# Side-chain swaps in a minibinder against a bacterial DUF4258 protein

An arginine near the C-terminus of the target, a bacterial DUF4258 domain-containing protein, hydrogen-bonds along the backbone of a loop in a 94-residue helical minibinder. All structures and binding outcomes described here are computer predictions, not measurements.

Target sequence: MGSPEYVLTQHAREVLEKRGIPLEWIERALAFPETVEKDRVDPSLEHRLVRIPERGKVLRVVVNPKPHPMRVVTVFLDQRVVL

Starting binder: SRLPRRYRRAIRLFRRVVARFDSPEVRRAVRAFVRRVREGMPADEAYDAMSPEDRKRFGEVHDAFHDEAQRNPDLPRGITAFQAGELAAELLRQ

That arginine is the target's R80. Elsewhere, binder helices 3 and 4 meet the target's helical residues Q10, H11, E14, K18 and R19, while helix 5 lies against V73 on a target strand and D39 and V41 in a target loop. Each step is compared with the baseline, the best design so far.

## 1. Position 90

The first swap is E to R at position 90, in binder helix 5, where E90 has no lasting contact with the target. If tested, it should come out ahead of the starting design, and it becomes the baseline. R90 makes no lasting contact either, although binder Q70 gains a hydrogen bond to target D78. Less repulsion from the target's acidic loop around D39 and D42 is a possible reason.

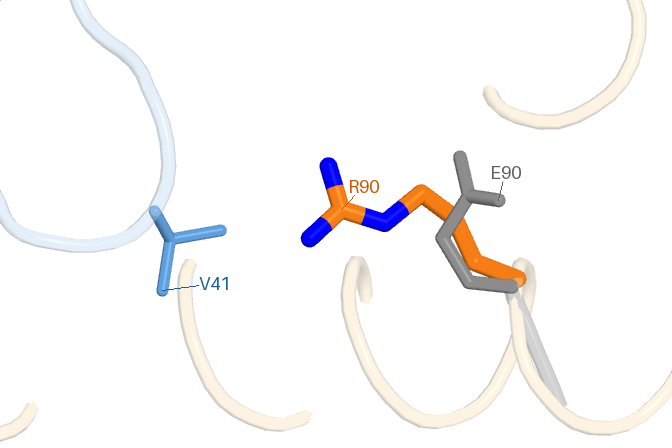
E to R at position 90 near target V41, with the old side chain gray, the new one orange and target residues blue. These views use one predicted model apiece and draw its polar contacts as dashes; only those that persist from model to model count as bonds in the text.

## 2. Positions 77 and 83

This step combines R to P at position 77 with Q to E at position 83. The binder's loop residue R77 grazes target R60, R80 and V81; Q83, in helix 5, hydrogen-bonds to target D39 and packs against D39 and V41. The pair seems to hurt predicted binding and is dropped. P77 rests on target R80, and E83 forms a salt bridge with target R40 but puts negative charge beside D39. That repulsion may outweigh the gains, though this step cannot separate the swaps.

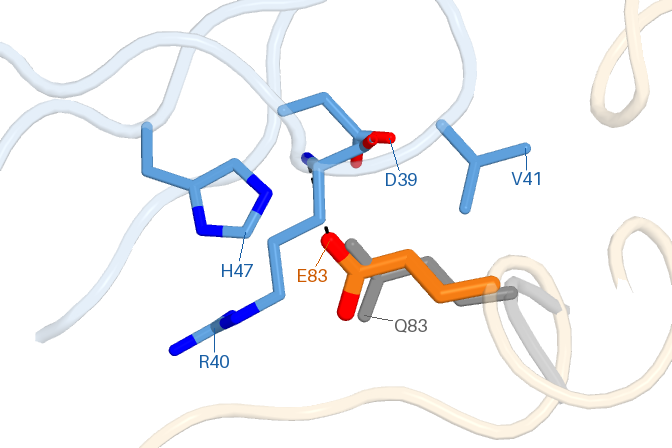
Q to E at position 83, with target D39, R40, V41 and H47.

## 3. Positions 83 and 86

Next come Q to D at position 83 and E to I at position 86. Both original residues touch target V41; Q83 also bonds to target D39, and E86 lies near the like-charged target D42. This variant is predicted to bind more tightly, and both swaps enter the baseline. Both new residues pack on V41. Isoleucine suits a valine partner and removes a repulsion, which may offset D83's charge beside D39, but neither swap can be credited alone.

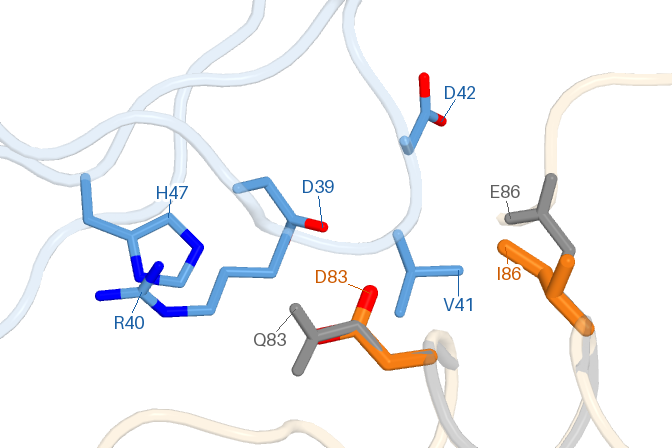
Q to D at position 83 and E to I at position 86, with target D39, R40, V41 and D42.

## 4. Position 77

R to P at position 77 now appears alone, replacing a side chain that only brushes target R80 and V81. In a test it should finish level with the baseline, so R77 stays. P77 packs on R80, while binder P73 loses its backbone bond to that arginine and binder D67 its salt bridge to target R19. This tolerance points toward E83 as the liability in step 2.

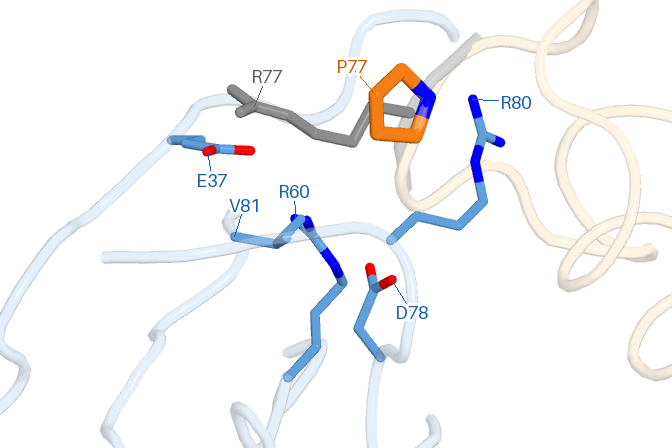
R to P at position 77, with target R60, D78, R80 and V81.

## 5. Position 77

The same lightly engaged arginine undergoes another swap, R to Y at position 77. The change appears to weaken modelled binding and is discarded. Y77 packs against target R80 and V81 with nothing lost elsewhere, so the contacts do not explain the decline.

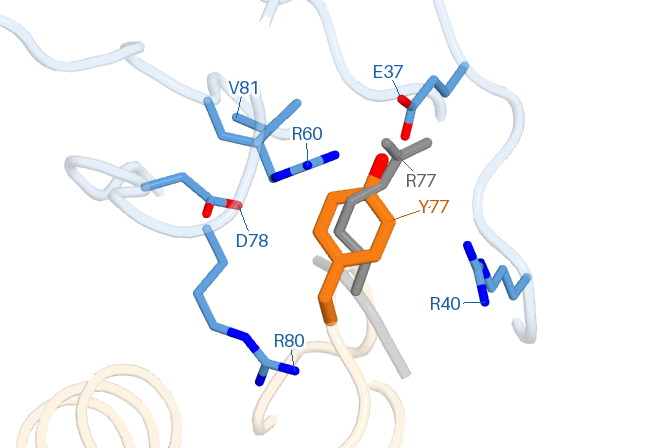
R to Y at position 77, with target R60, D78, R80 and V81.

## 6. Position 83

D to E at position 83 lengthens an acid that sits against target V41 and near target D39. The variant is expected to bind far less tightly than the baseline and is set aside. E83 now packs on D39 itself, while binder Y7 and Y47 lose their packing on target V41 and E14, respectively. The extra methylene probably presses like charges together.

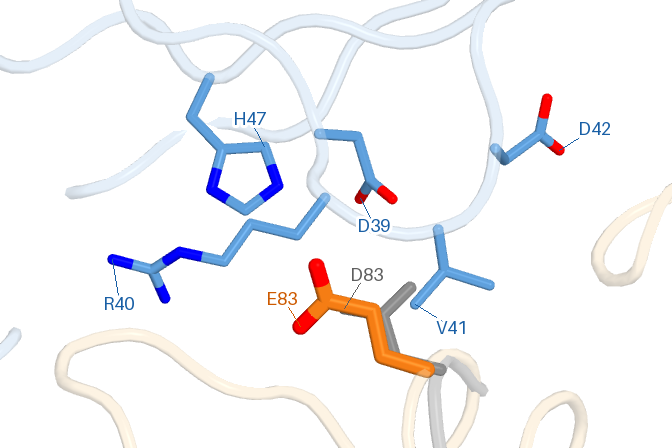
D to E at position 83, with target D39, R40, V41 and D42.

## 7. Position 70

Q to L at position 70 replaces an amide in binder helix 4 that hydrogen-bonds to the backbone of target Q79. If tested, it should fall behind the baseline, so Q70 remains. L70 packs on target F76 and D78 but cannot make the bond, suggesting that a polar group is worth more here than added hydrophobic surface.

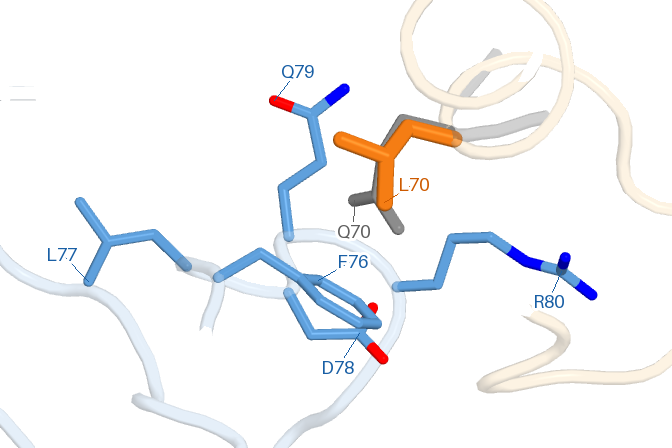
Q to L at position 70, with target F76, D78 and Q79.

## 8. Position 78

G to Y at position 78 adds a ring where the binder loop only skims target H47, R60, F76 and D78. The change seems to hurt predicted binding badly and is not kept. Y78 packs on target R40, and binder Y7 and Y47 again lose packing. There may be little room here, or the loop may need a backbone shape that favors glycine.

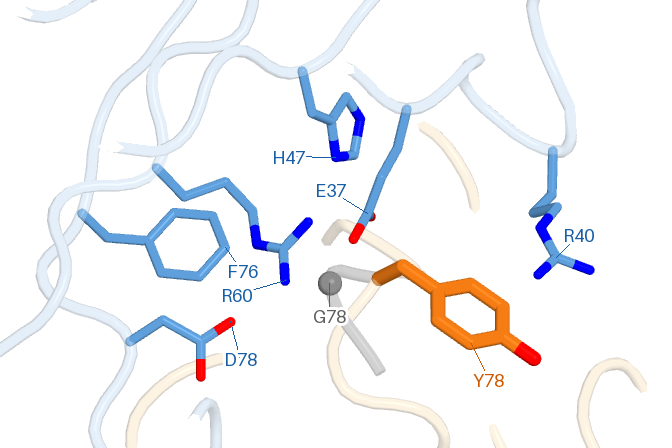
G to Y at position 78, with target R40, H47, R60, F76 and D78.

## 9. Position 82

F to S at position 82 removes a ring in binder helix 5 that packs against target H11 and V73. Predicted binding is far weaker than the baseline's, and F82 stays. S82 makes no sustained target contact. Binder Y47 gains a hydrogen bond to H11, but this apparently cannot compensate for the lost nonpolar packing.

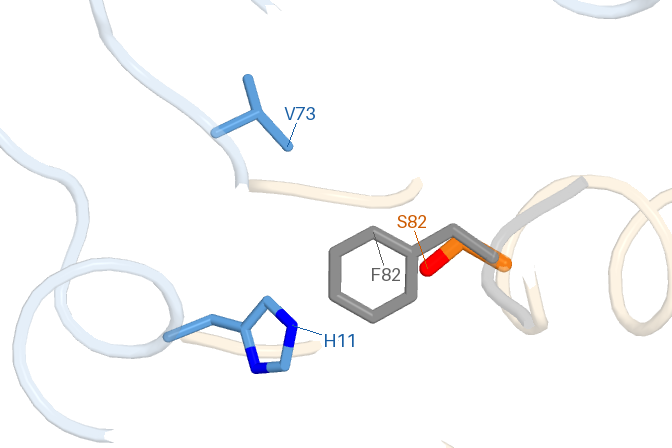
F to S at position 82, with target H11 and V73.

## 10. Positions 47 and 83

Y to E at position 47 accompanies D to E at position 83. Binder Y47, in helix 3, packs on target H11 and E14 and hydrogen-bonds to E14; D83 touches target V41 near D39. Tested together, the swaps should come out far behind the baseline, and neither is kept. E47 bonds to H11 but loses E14, while E83 again crowds D39. Since E83 alone produces a large decline, the cost of E47 is unresolved.

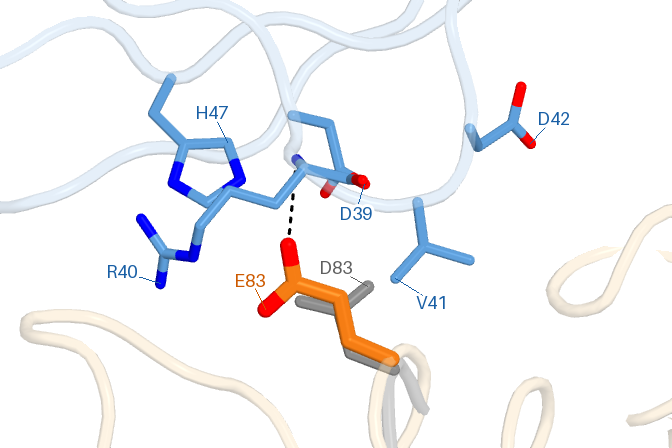
D to E at position 83, with target D39, R40, V41 and D42.

## 11. Position 73

P to E at position 73 alters a binder loop residue whose backbone hydrogen-bonds to target R80. The change seems to do nothing to predicted binding, and the proline stays. E73 keeps that bond and forms no salt bridge. An interaction made through the backbone plausibly depends little on the side chain.

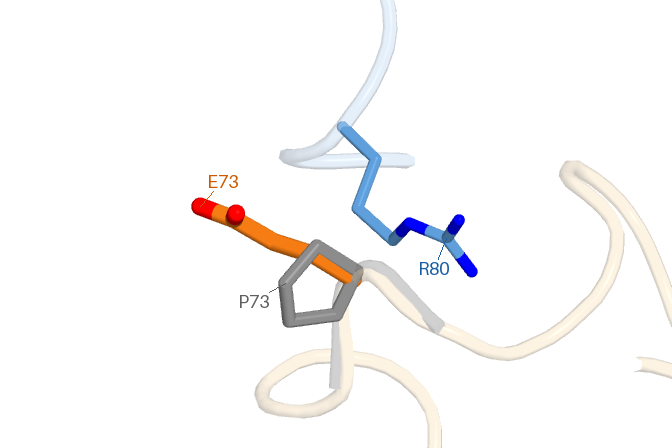
P to E at position 73, with target R80.

## 12. Position 70

Q to N at position 70 shortens the amide that bonds to the backbone of target Q79. The variant is predicted to bind about as tightly as the baseline, which is retained. N70 hydrogen-bonds to the backbones of target L77 and Q79. Together with the leucine result, this suggests that hydrogen bonding matters more here than exact length.

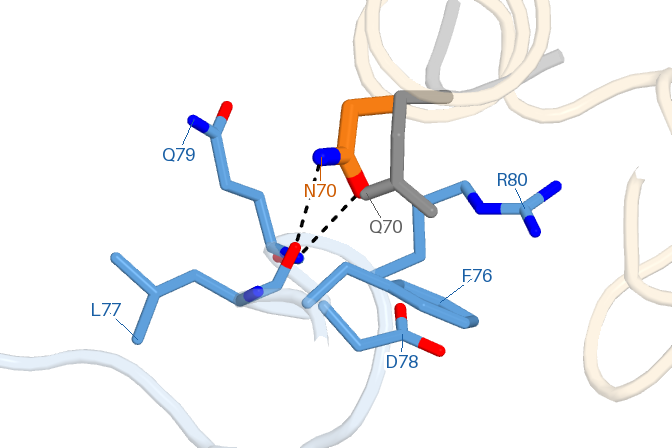
Q to N at position 70, with target L77, D78 and Q79.

## 13. Position 48

D to F at position 48 replaces an acid in binder helix 3 that forms a salt bridge with target R71, packs on target Q10 and bonds to its backbone. In a test it should trail the baseline, so D48 remains. F48 packs on target T9 and R71, and the pose shifts, with binder Y47 losing its H11 packing and E14 bond. The aspartate's polar contacts probably help position this helix.

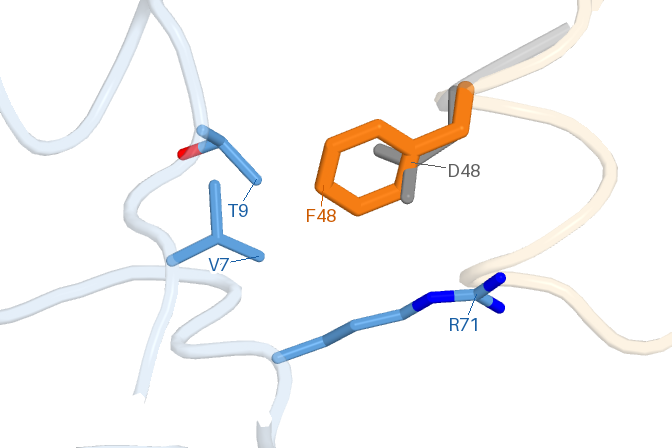
D to F at position 48, with the old binder laid onto the new pose and target V7, T9 and R71 drawn.

## 14. Position 47

Y to W at position 47 enlarges the ring that lies against target H11 and E14 and bonds to E14. The change appears to hurt modelled binding and is dropped. W47 retains only the H11 packing. Like glutamate before it, tryptophan fails to engage E14, so the tyrosine hydroxyl probably contributes.

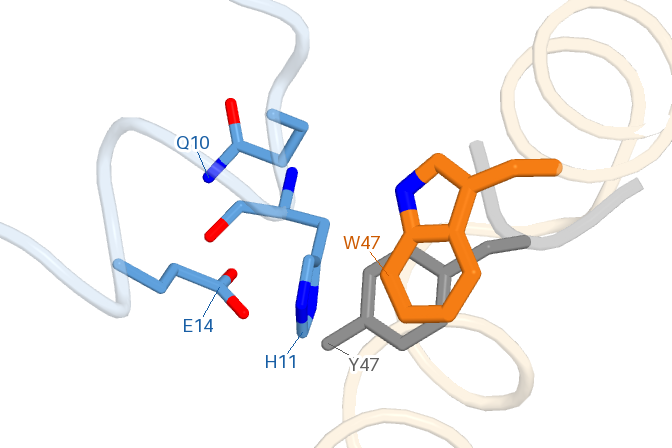
Y to W at position 47, with target Q10, H11 and E14.

## 15. Position 83

D to N at position 83 neutralizes the side chain that packs on target V41 beside target D39. This variant is expected to bind more tightly and becomes the baseline. N83 keeps the packing and hydrogen-bonds to D39, while binder R90 gains a bond to the backbone of V41. Replacing a repelling acid with a donor of the same size is the likely benefit.

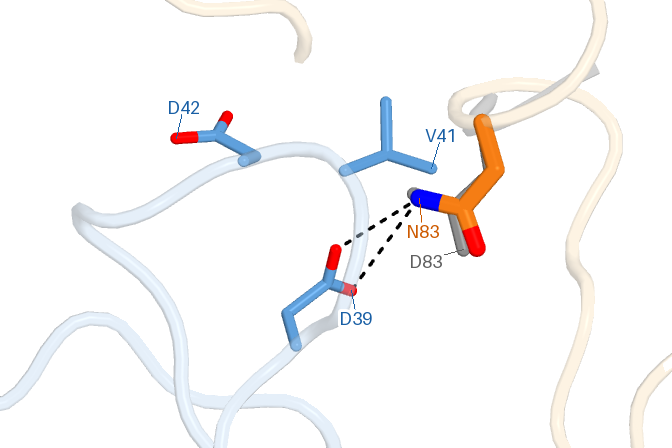
D to N at position 83, with target D39, V41 and D42.

## 16. Position 82

F to Y at position 82 adds a hydroxyl to the ring packed against target H11 and V73. If tested, it should land far behind the baseline, and F82 is retained. Y82 keeps both partners but gains no hydrogen bond, and binder Y7, Y47 and D48 lose contacts. An unpaired hydroxyl in a snug site may disturb the wider fit.

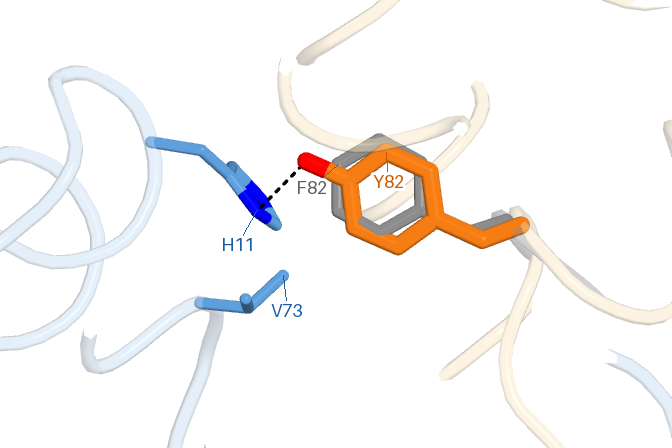
F to Y at position 82, with target H11 and V73.

## 17. Position 62

H to Y at position 62 exchanges a ring in binder helix 4 that packs on target H11. The change seems to help predicted binding and is carried forward. Y62 preserves that packing and hydrogen-bonds to target T74, while binder D44 gains packing on target T9. The longer side chain probably spans H11 and T74 more readily.

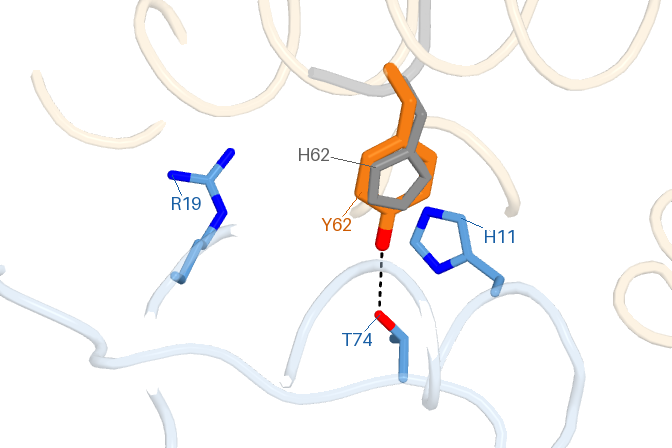
H to Y at position 62, with target H11, R19 and T74.

## What the target favors

The best design comes from step 17 and differs from the start by Y62, N83, I86 and R90. It is predicted to bind far better than the starting design, with a confidently modelled interface.

Final binder: SRLPRRYRRAIRLFRRVVARFDSPEVRRAVRAFVRRVREGMPADEAYDAMSPEDRKRFGEVYDAFHDEAQRNPDLPRGITAFNAGILAARLLRQ

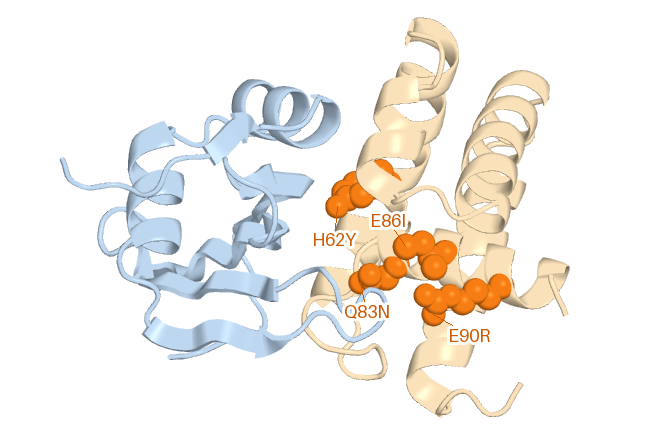
The final complex, with the target pale blue, the binder pale orange and the side chains that differ from the start as orange spheres.

The predictions favor aromatic packing around target H11: binder F82 against H11 and V73, Y47 bonding to target E14, and Y62 bonding to target T74. Around these rings they favor D48 paired with target R71, and an amide at binder position 70 for the backbone of target Q79. Target R80 is held mainly by the binder loop's backbone, which tolerates glutamate at 73 and proline at 77.

Along the target's D39 to D42 loop, they favor less negative charge on binder helix 5: a short, neutral donor at 83 and arginine at 90, with isoleucine at 86 fitting against V41, although that swap is never tried alone.

The clearest things to avoid in the binder are glutamate at 83, tyrosine at 78, and either serine or tyrosine at 82. Smaller predicted penalties attend tryptophan at 47, phenylalanine at 48, leucine at 70 and tyrosine at 77.